# Redesigning an antibody against a Kazachstania Msl1-like protein

The target is a Kazachstania protein, or one domain of it, similar to Msl1, the U2B component of the Saccharomyces cerevisiae U2 snRNP.

Target sequence: MSEPEPCNTLHVAGIPDSISSDRARESLYLLFSTYGEVIDIKLNFRTFRHRAFVTMATVDSANLARIALDKQSFFNSPLNIRFSNSITNDI

Starting antibody Fv, each chain numbered sequentially: VH: EVQLQQSGPELVKPGASVKISCKASGYSFSSLFINWVKQSHGKSLEWIGDIIPVIGLISYNQKFKARATLTVDKSSSTAYMELRSLTSEDSAVYYCVKREGPSSRGFLARVWGTGTTVTVSS VL: DIVMTQSPASLAVSLGQRATISCRASKSASKSGVSFIHWYQQKPGQPPKLLIYLASNLQSGVPVRFSGSGSGTDFTLNIHPVEEEDVATYYCQHQLRGKTTFGSGTKLEIK

Co-folded model of the target and the binder:
Amino acid sequence: MSEPEPCNTLHVAGIPDSISSDRARESLYLLFSTYGEVIDIKLNFRTFRHRAFVTMATVDSANLARIALDKQSFFNSPLNIRFSNSITNDI
Amino acid sequence: EVQLQQSGPELVKPGASVKISCKASGYSFSSLFINWVKQSHGKSLEWIGDIIPVIGLISYNQKFKARATLTVDKSSSTAYMELRSLTSEDSAVYYCVKREGPSSRGFLARVWGTGTTVTVSS
Amino acid sequence: DIVMTQSPASLAVSLGQRATISCRASKSASKSGVSFIHWYQQKPGQPPKLLIYLASNLQSGVPVRFSGSGSGTDFTLNIHPVEEEDVATYYCQHQLRGKTTFGSGTKLEIK
Repeated sequence: MSEPEPCNTLHVAGIPDSISSDRARESLYLLFSTYGEVIDIKLNFRTFRHRAFVTMATVDSANLARIALDKQSFFNSPLNIRFSNSITNDI
Repeated sequence: EVQLQQSGPELVKPGASVKISCKASGYSFSSLFINWVKQSHGKSLEWIGDIIPVIGLISYNQKFKARATLTVDKSSSTAYMELRSLTSEDSAVYYCVKREGPSSRGFLARVWGTGTTVTVSS
Repeated sequence: DIVMTQSPASLAVSLGQRATISCRASKSASKSGVSFIHWYQQKPGQPPKLLIYLASNLQSGVPVRFSGSGSGTDFTLNIHPVEEEDVATYYCQHQLRGKTTFGSGTKLEIK
């Protein structure tokens, strides 16, 4: 089982249905900003329900956020966070 | 130099409750990541709980869970910690602690409140 | 939950010498090469002040005579050389996913 290579974009799963995409985006921005500068947050509840892509300014800040926030409760749902692999290339 | 302003000293009787306020000056309430910490007279620090409204999180140390309630009032940018069924063991200084974002102060910076002394006397 | 065991409870050190303070976690405080251990200094009548974050990173404005090291379950704060202004109580802290645990503290005095 291979893990994605470190990069500055994180795949974030575990976002509950109970909140709007605007609320999720705002809350993810504020949460991840504790670990570094957030450049972009992509949500697509049509294609990637309960998932988001969070891009940090540096790989180091993305790695810190991934380690610190994996399994963090987010509106009563644990986040699952990993480095993005091929998904950001499809944009 | 900005500090979290906490409510003043409390002198209360055993069995009563206390509600301590912690007001953030100059900060947006939407970024409040607040820890509450107890320090018994010159002794170790004990975590009471966290309140992080932007992710719907309230988390308690099991020691305090039955007697503590953490709340926020968004309109006044104020966090509250209520502690019930007080005993002499609850006499302590209570701190609120805000976690800063990384932009100006480095990672994981902390702003500590001024402290609220609670004295429980018979 | 993680338990932090801090030693010694008190420490007396001559000016100019090295003070070494230990903190041990009941289970690993490190994850993928990151250690979620922080060190604080507290002087009487003041709230704690952050010295070292993530085990070994010096907080802005803290003198370089403070340093931190360790990984896994064993962590160390070093003060070298010790100066009179370093008389204080020192705490280690583990914090991850909104859970926080403090060590019991080490009181540093000058011999």

All structures and binding effects described here are predicted by computation, not measured in a laboratory.

## Candidate 1

Heavy V54F/P102A with light L96F outperforms the starting design in silico. In CDR-H2, the larger Phe54 keeps a backbone hydrogen bond to target Ser27 and covers both Leu30 and Leu31 on the same helix. In CDR-H3, Ala102 forms a backbone hydrogen bond with target Ser33, plausibly because alanine has the amide hydrogen that proline lacks. Light Phe96 trades target Ala68 for Ile67. Their separate contributions are unknown, and all three are carried forward.

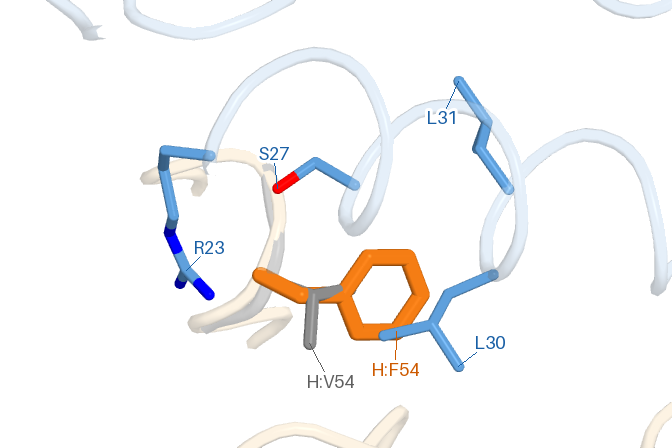
Heavy V54F beside target Ser27, Leu30 and Leu31, with the old side chain gray, the new one orange and target residues blue. Only one of the repeated predictions is pictured each time, with dashes for its possible hydrogen bonds; only those that persist from model to model count as bonds in the text.

## Candidate 2

Heavy G101P with light F36D/R97L is expected to be a far weaker binder than the best design so far. No reliable binding pose emerges. Light Phe36 had rested on target Leu64 and Ile67, a hydrophobic patch likely to disfavor aspartate. Leucine also cannot reproduce light Arg97's salt bridge to target Asp70.

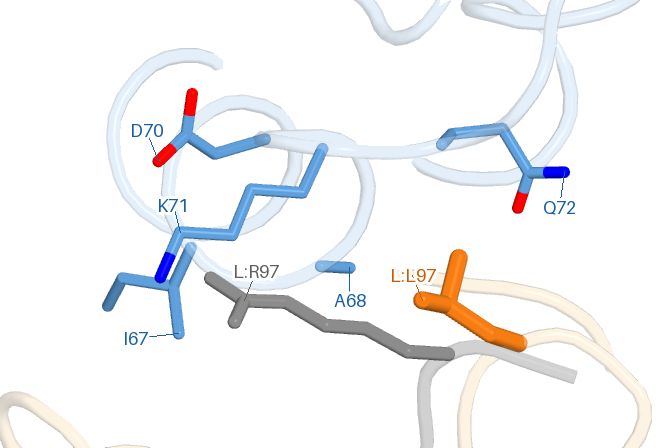
Light R97L, overlaid on the earlier pose, near target Ile67, Asp70 and Lys71.

## Candidate 3

Heavy G101P with light G98S outperforms the best design so far in silico, and both are kept. Heavy Pro101, like the glycine before it, only grazes target Ser33 and Thr34, while light Ser98 brushes Gln72. These contacts do not explain the gain, though replacing glycines may steady the loops. Candidate 2's trouble now seems to lie in its light substitutions.

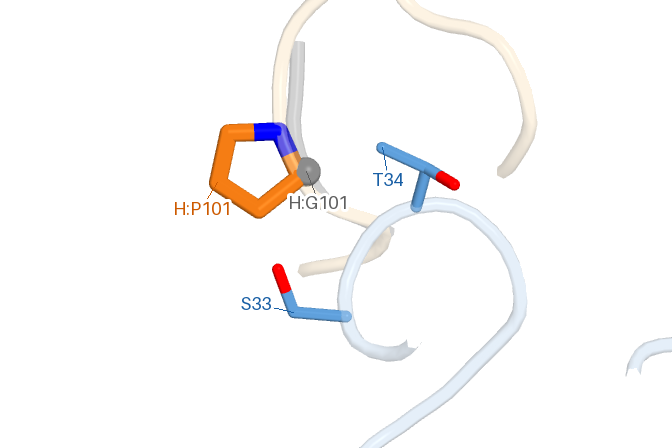
Heavy G101P beside target Ser33 and Thr34.

## Candidate 4

Light V34G/F96L underperforms badly in silico and yields no dependable pose. Glycine removes the CDR-L1 side chain that lay against target Ile67. Light Phe96 was making only faint contact, and the starting design had leucine there, so losing Val34 is the likelier cause.

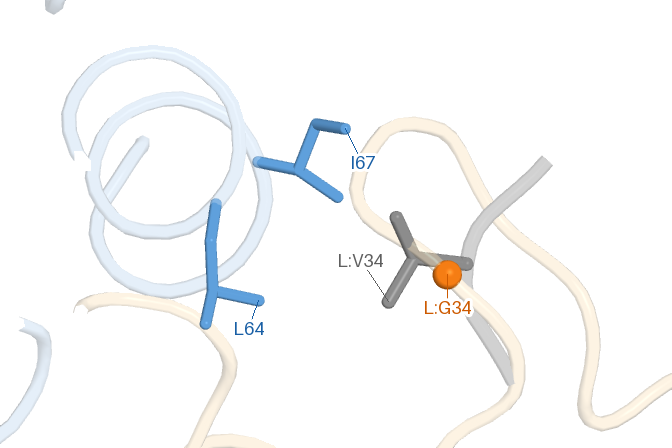
Light V34G, overlaid on the earlier pose, near target Leu64 and Ile67.

## Candidate 5

Heavy F54L with light K31L/F96Q is expected to bind much more weakly. Heavy Leu54 retains the contacts with target Ser27, Leu30 and Leu31, and light Leu31 still meets Ile67. Light Gln96 leaves the target, while heavy Phe33 loses target Thr34 and light Phe36 loses Leu64. These modest changes do not readily explain so large a drop.

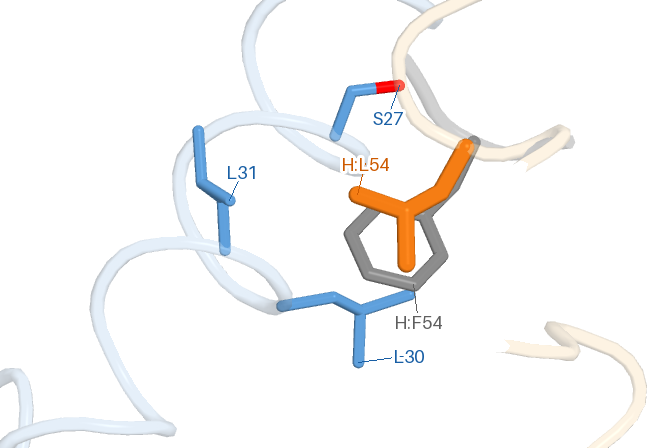
Heavy F54L beside target Ser27, Leu30 and Leu31.

## Candidate 6

Heavy I55V/F107I with light S32D performs about as well in silico as the best design so far, which is retained. Heavy Val55 preserves isoleucine's hydrophobic contacts with target Leu31 and Phe74 and its backbone hydrogen bond with Phe75. Light Asp32 gains a salt bridge to target Arg66, but heavy Ile107 largely gives up Tyr35 and Leu64. Gain and loss may cancel.

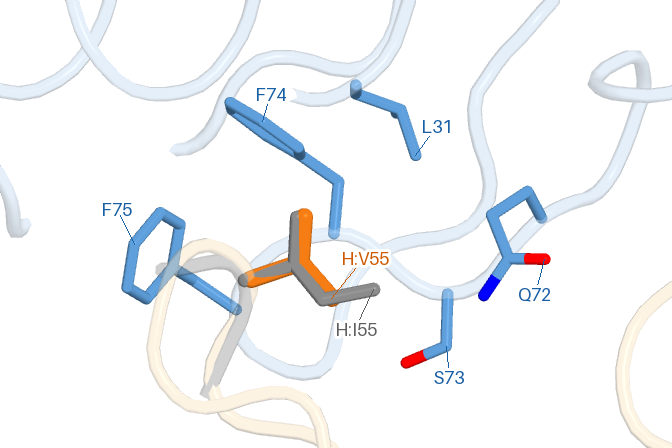
Heavy I55V near target Leu31, Phe74 and Phe75.

## Candidate 7

Heavy F54L with light R97K is expected to be a weaker binder. Heavy Leu54 shifts along the target helix, losing Leu31 and moving its backbone hydrogen bond from Ser27 to Arg23. Light Lys97 still bonds to the backbone of target Asp70 but no longer lies against Lys71. Either could matter, although Leu54 has now appeared in two setbacks.

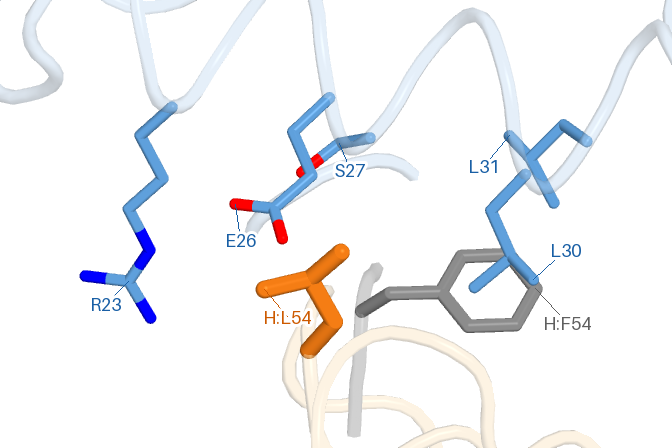
Heavy F54L beside target Arg23, Glu26, Ser27, Leu30 and Leu31.

## Candidate 8

Heavy P53G with light S32P/L54V falls far behind in silico. Heavy Pro53 hardly touched the target, but glycine may loosen CDR-H2, since neighboring Phe54 loses its hold on target Ser27 and Leu30. Light Pro32 draws back from target Ile67, and the shorter light Val54 no longer reaches Leu64. Contacts suffer on both target helices, so no single substitution can be blamed.

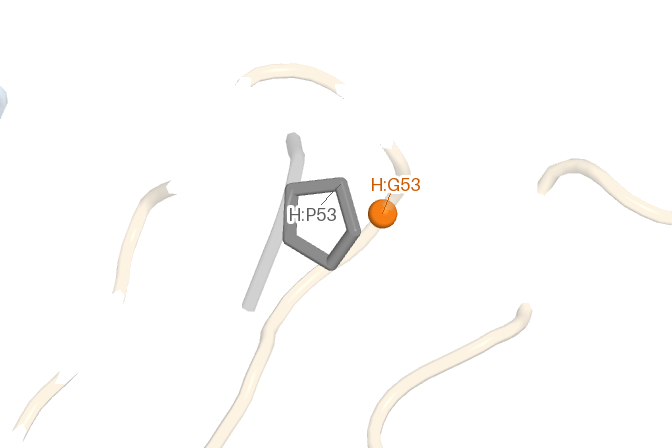
Heavy P53G, with the old binder overlaid on the new pose and no target residue close enough to draw.

## Candidate 9

Heavy F54A/G56D with light K99R leaves predicted binding about the same and is not adopted. Heavy Ala54 keeps the backbone hydrogen bond to target Ser27, while heavy Phe33 takes over Leu30 and Leu31. Heavy Asp56 adds contact with target Phe75 and a hydrogen bond to Asn76, and light position 99 stays clear of the interface. The ring at heavy 54 seems dispensable when neighbors compensate.

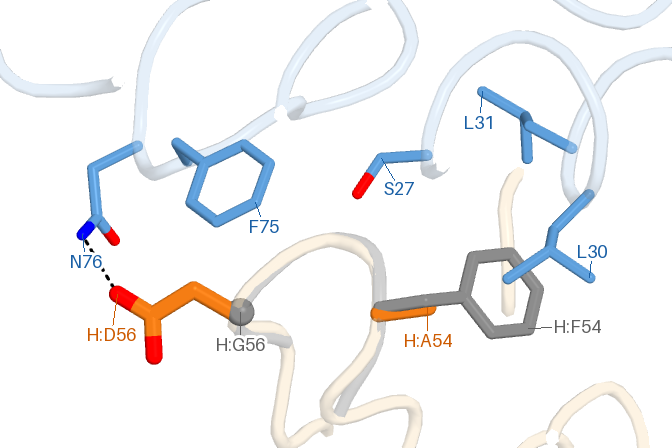
Heavy F54A/G56D near target Ser27, Leu30, Leu31, Phe75 and Asn76.

## Candidate 10

With heavy P53V/P101L, a far weaker binder is expected. Heavy Val53 loses proline's faint contacts with target Arg23 and Phe75, while heavy Leu101 reaches target Leu30. That new hydrophobic contact looks favorable, so the drop may instead reflect altered loop shape, as both substitutions remove a constraining proline.

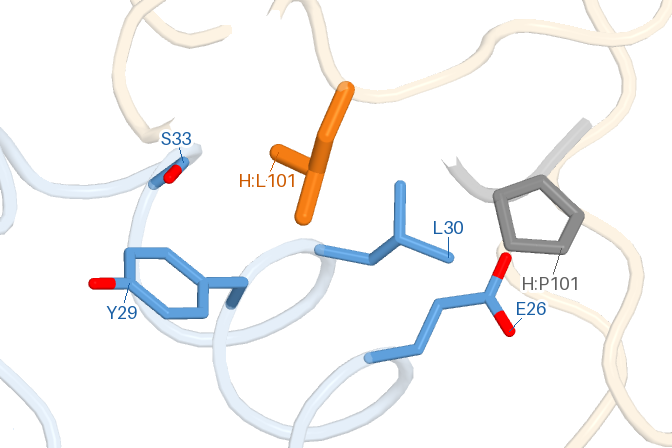
Heavy P101L near target Leu30 and Ser33, with the old binder overlaid on the new pose.

## Candidate 11

Heavy L57F/R99L/P101I underperforms by a wide margin in silico, and no trustworthy pose is found. The original residues only skimmed the target: Leu57 at Gln72 and Ser73, and Arg99 and Pro101 around Thr34. The cause is unresolved, but a bulky residue at heavy 101 again accompanies a large loss.

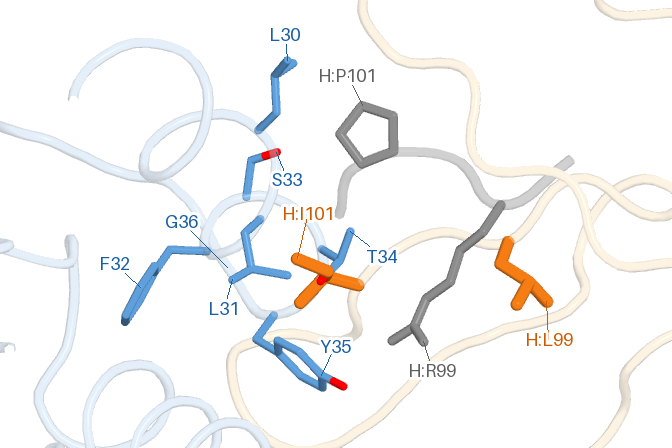
Heavy R99L/P101I, overlaid on the earlier pose, near target Ser33, Thr34 and Tyr35.

## Candidate 12

Heavy F107P/L108F with light I37L is expected to be a stronger binder and becomes the best design so far. Heavy Pro107 maintains the contacts with target Tyr35 and Leu64. Heavy Phe108 reaches Tyr35, which leucine was no longer doing, and heavy Arg99 settles against target Thr34 and Tyr35. Light position 37 stays off the target. Fuller packing around the tyrosine ring plausibly explains the gain, though no substitution is tested alone.

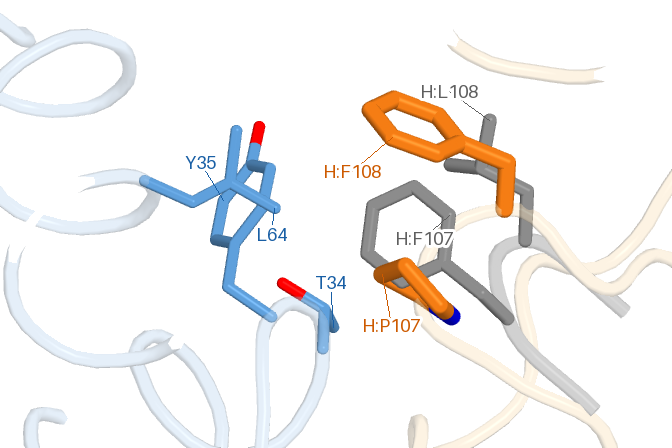
Heavy F107P/L108F beside target Thr34, Tyr35 and Leu64.

## Candidate 13

Light F96Y/R97T roughly matches the best design so far in silico and is set aside. In CDR-L3, Thr97 loses arginine's hydrogen bond to the target Asp70 backbone and its contact with Lys71. Tyr96, with its added hydroxyl, bonds to the backbone of target Ile67. One polar contact may be standing in for another.

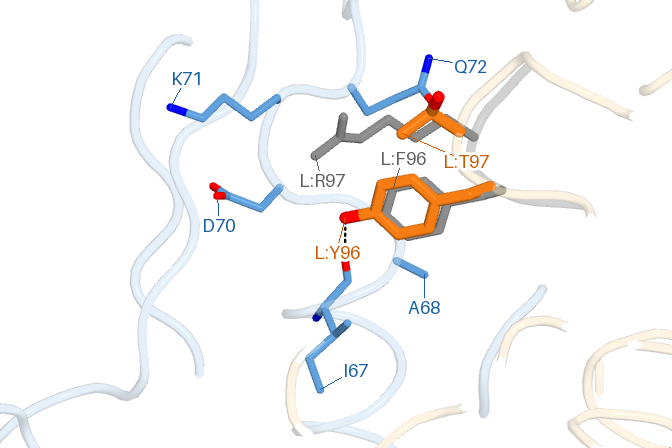
Light F96Y/R97T near target Ile67, Ala68, Asp70 and Lys71.

## Candidate 14

Light V34T/F96K is expected to bind about as strongly, so nothing changes. Light Thr34 touches target Ile67 more lightly than valine did, and Lys96 remains peripheral. Threonine has valine's branched shape, which may be why it is tolerated where candidate 4's glycine apparently was not.

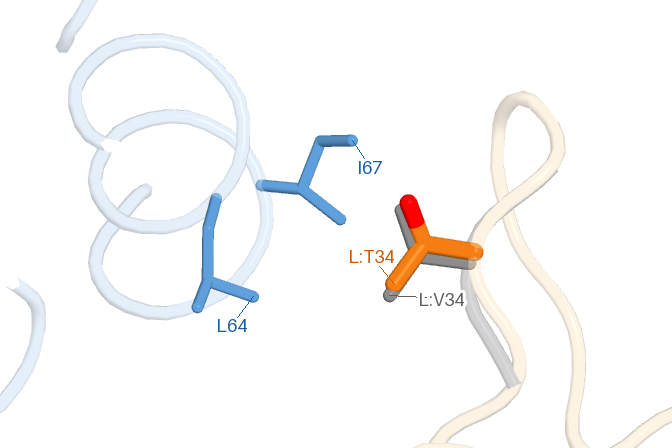
Light V34T beside target Leu64 and Ile67.

## Candidate 15

Heavy S30D/I55T/R99G sharply underperforms in silico. The pose shifts, and heavy Thr55 loses target Leu31, Phe74 and the backbone hydrogen bond with Phe75, while heavy Phe54 loses its bond to Ser27. Heavy Gly99 gives up target Thr34 and Tyr35, and heavy Asp30 stays marginal. Since the similarly shaped valine held on at position 55, threonine's polarity is a suspect, as is the missing arginine.

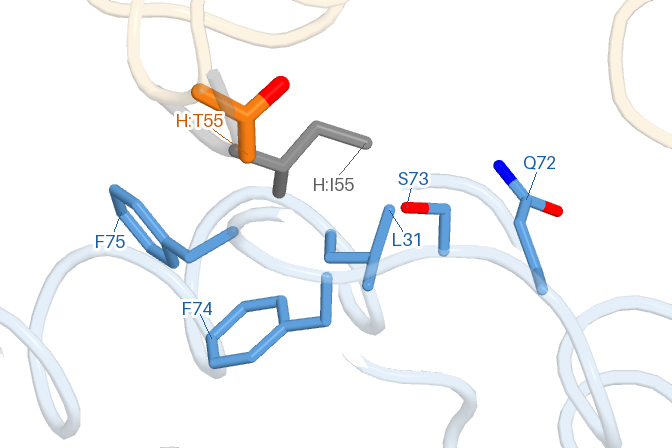
Heavy I55T near target Leu31, Phe74 and Phe75.

## Candidate 16

Heavy F54A with light T100S makes little difference in silico and is not kept. Heavy Ala54 retains the backbone bond to target Ser27 and touches Leu30, and heavy Phe33 again covers Leu30 and Leu31. Light position 100 makes no lasting contact. Alanine thus appears tolerated at heavy 54 even without candidate 9's Asp56.

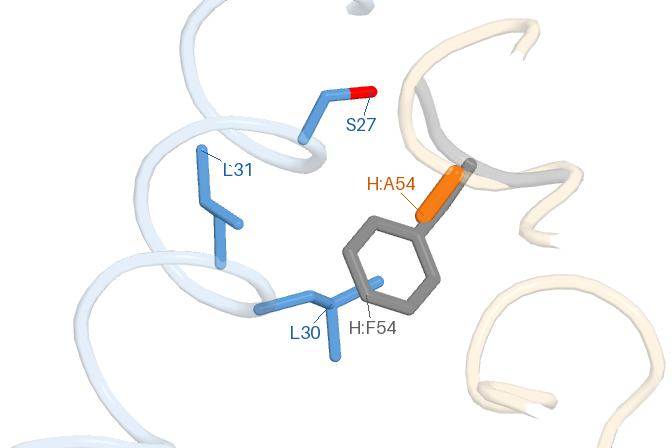
Heavy F54A beside target Ser27, Leu30 and Leu31.

## Candidate 17

Heavy P53V/F108Y with light K31L is expected to be a comparable binder and is passed over. Heavy Val53 makes no lasting contact, heavy Tyr108 only brushes target Tyr35 and Leu64, and light Leu31 meets Ile67 as lysine did. Tolerance of Val53 here points to heavy P101L as the main problem in candidate 10.

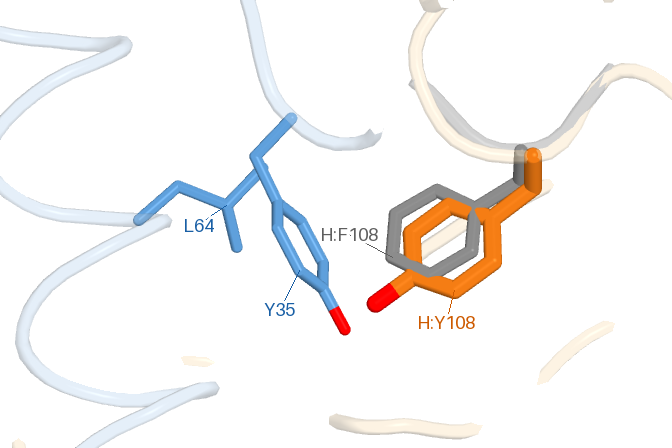
Heavy F108Y beside target Tyr35 and Leu64.

## Candidate 18

Heavy I55Q with light F96I is expected to be a much weaker binder. Polar heavy Gln55 leaves target Leu31 and Phe74 and loses the backbone bond with Phe75, while heavy Phe54 lets go of Ser27 and Leu30. Light Ile96 stays as peripheral as phenylalanine was. As in candidate 15, the likely cause is disruption of a hydrophobic anchor in CDR-H2.

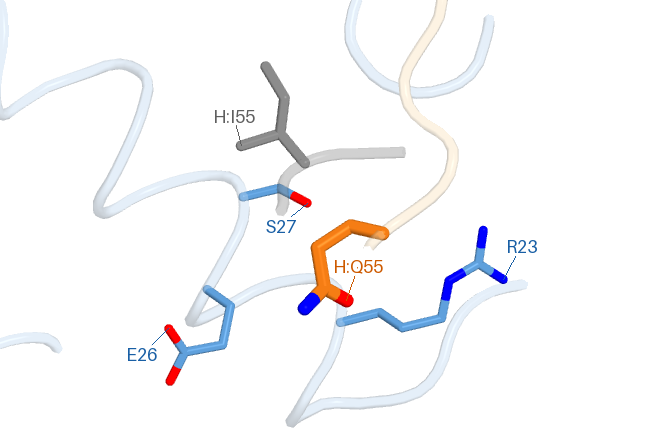
Heavy I55Q near target Arg23, Glu26 and Ser27, with the old binder overlaid on the new pose.

## What the predictions favor

Candidate 12 is the best overall, with a confidently modelled interface and far stronger predicted binding than the starting design. It carries heavy V54F/G101P/P102A/F107P/L108F and light I37L/L96F/G98S.

Final sequence: VH: EVQLQQSGPELVKPGASVKISCKASGYSFSSLFINWVKQSHGKSLEWIGDIIPFIGLISYNQKFKARATLTVDKSSSTAYMELRSLTSEDSAVYYCVKREPASSRGPFARVWGTGTTVTVSS VL: DIVMTQSPASLAVSLGQRATISCRASKSASKSGVSFLHWYQQKPGQPPKLLIYLASNLQSGVPVRFSGSGSGTDFTLNIHPVEEEDVATYYCQHQFRSKTTFGSGTKLEIK

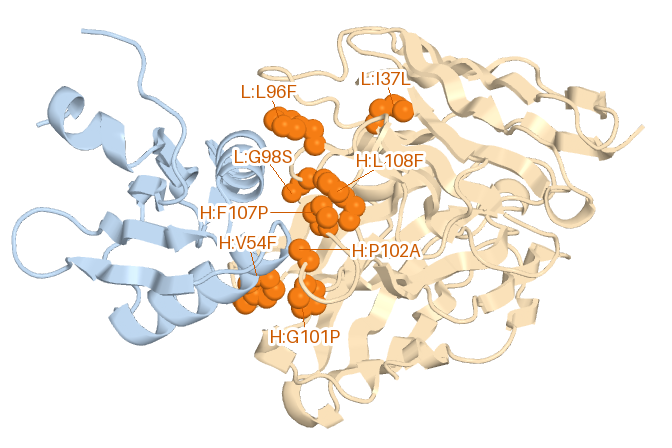
The final complex, with the target pale blue, the binder pale orange and side chains that differ from the start as orange spheres.

The predictions favor a branched hydrophobic residue, isoleucine or valine, at heavy 55, against target Leu31 and Phe74. They also favor backbone hydrogen bonds from heavy 54, 55 and 102 to target Ser27, Phe75 and Ser33, respectively. Phenylalanine or alanine serves at heavy 54. In CDR-H3, the preferred combination is Pro101 and Ala102, with Arg99, Pro107 and Phe108 gathered around target Tyr35.

Target Leu64, Ile67 and Ala68 call for mostly nonpolar cover from light Val34, Phe36 and Leu54, although threonine is tolerated at 34. CDR-L3 appears to benefit from a hydrogen bond to the nearby target backbone, through light Arg97 or Tyr96.

The substitutions to avoid, all inferred from combinations, are polar residues at heavy 55, bulky ones at heavy 101, leucine at heavy 54, glycine at heavy 53 or light 34, aspartate at light 36, and loss of heavy Arg99.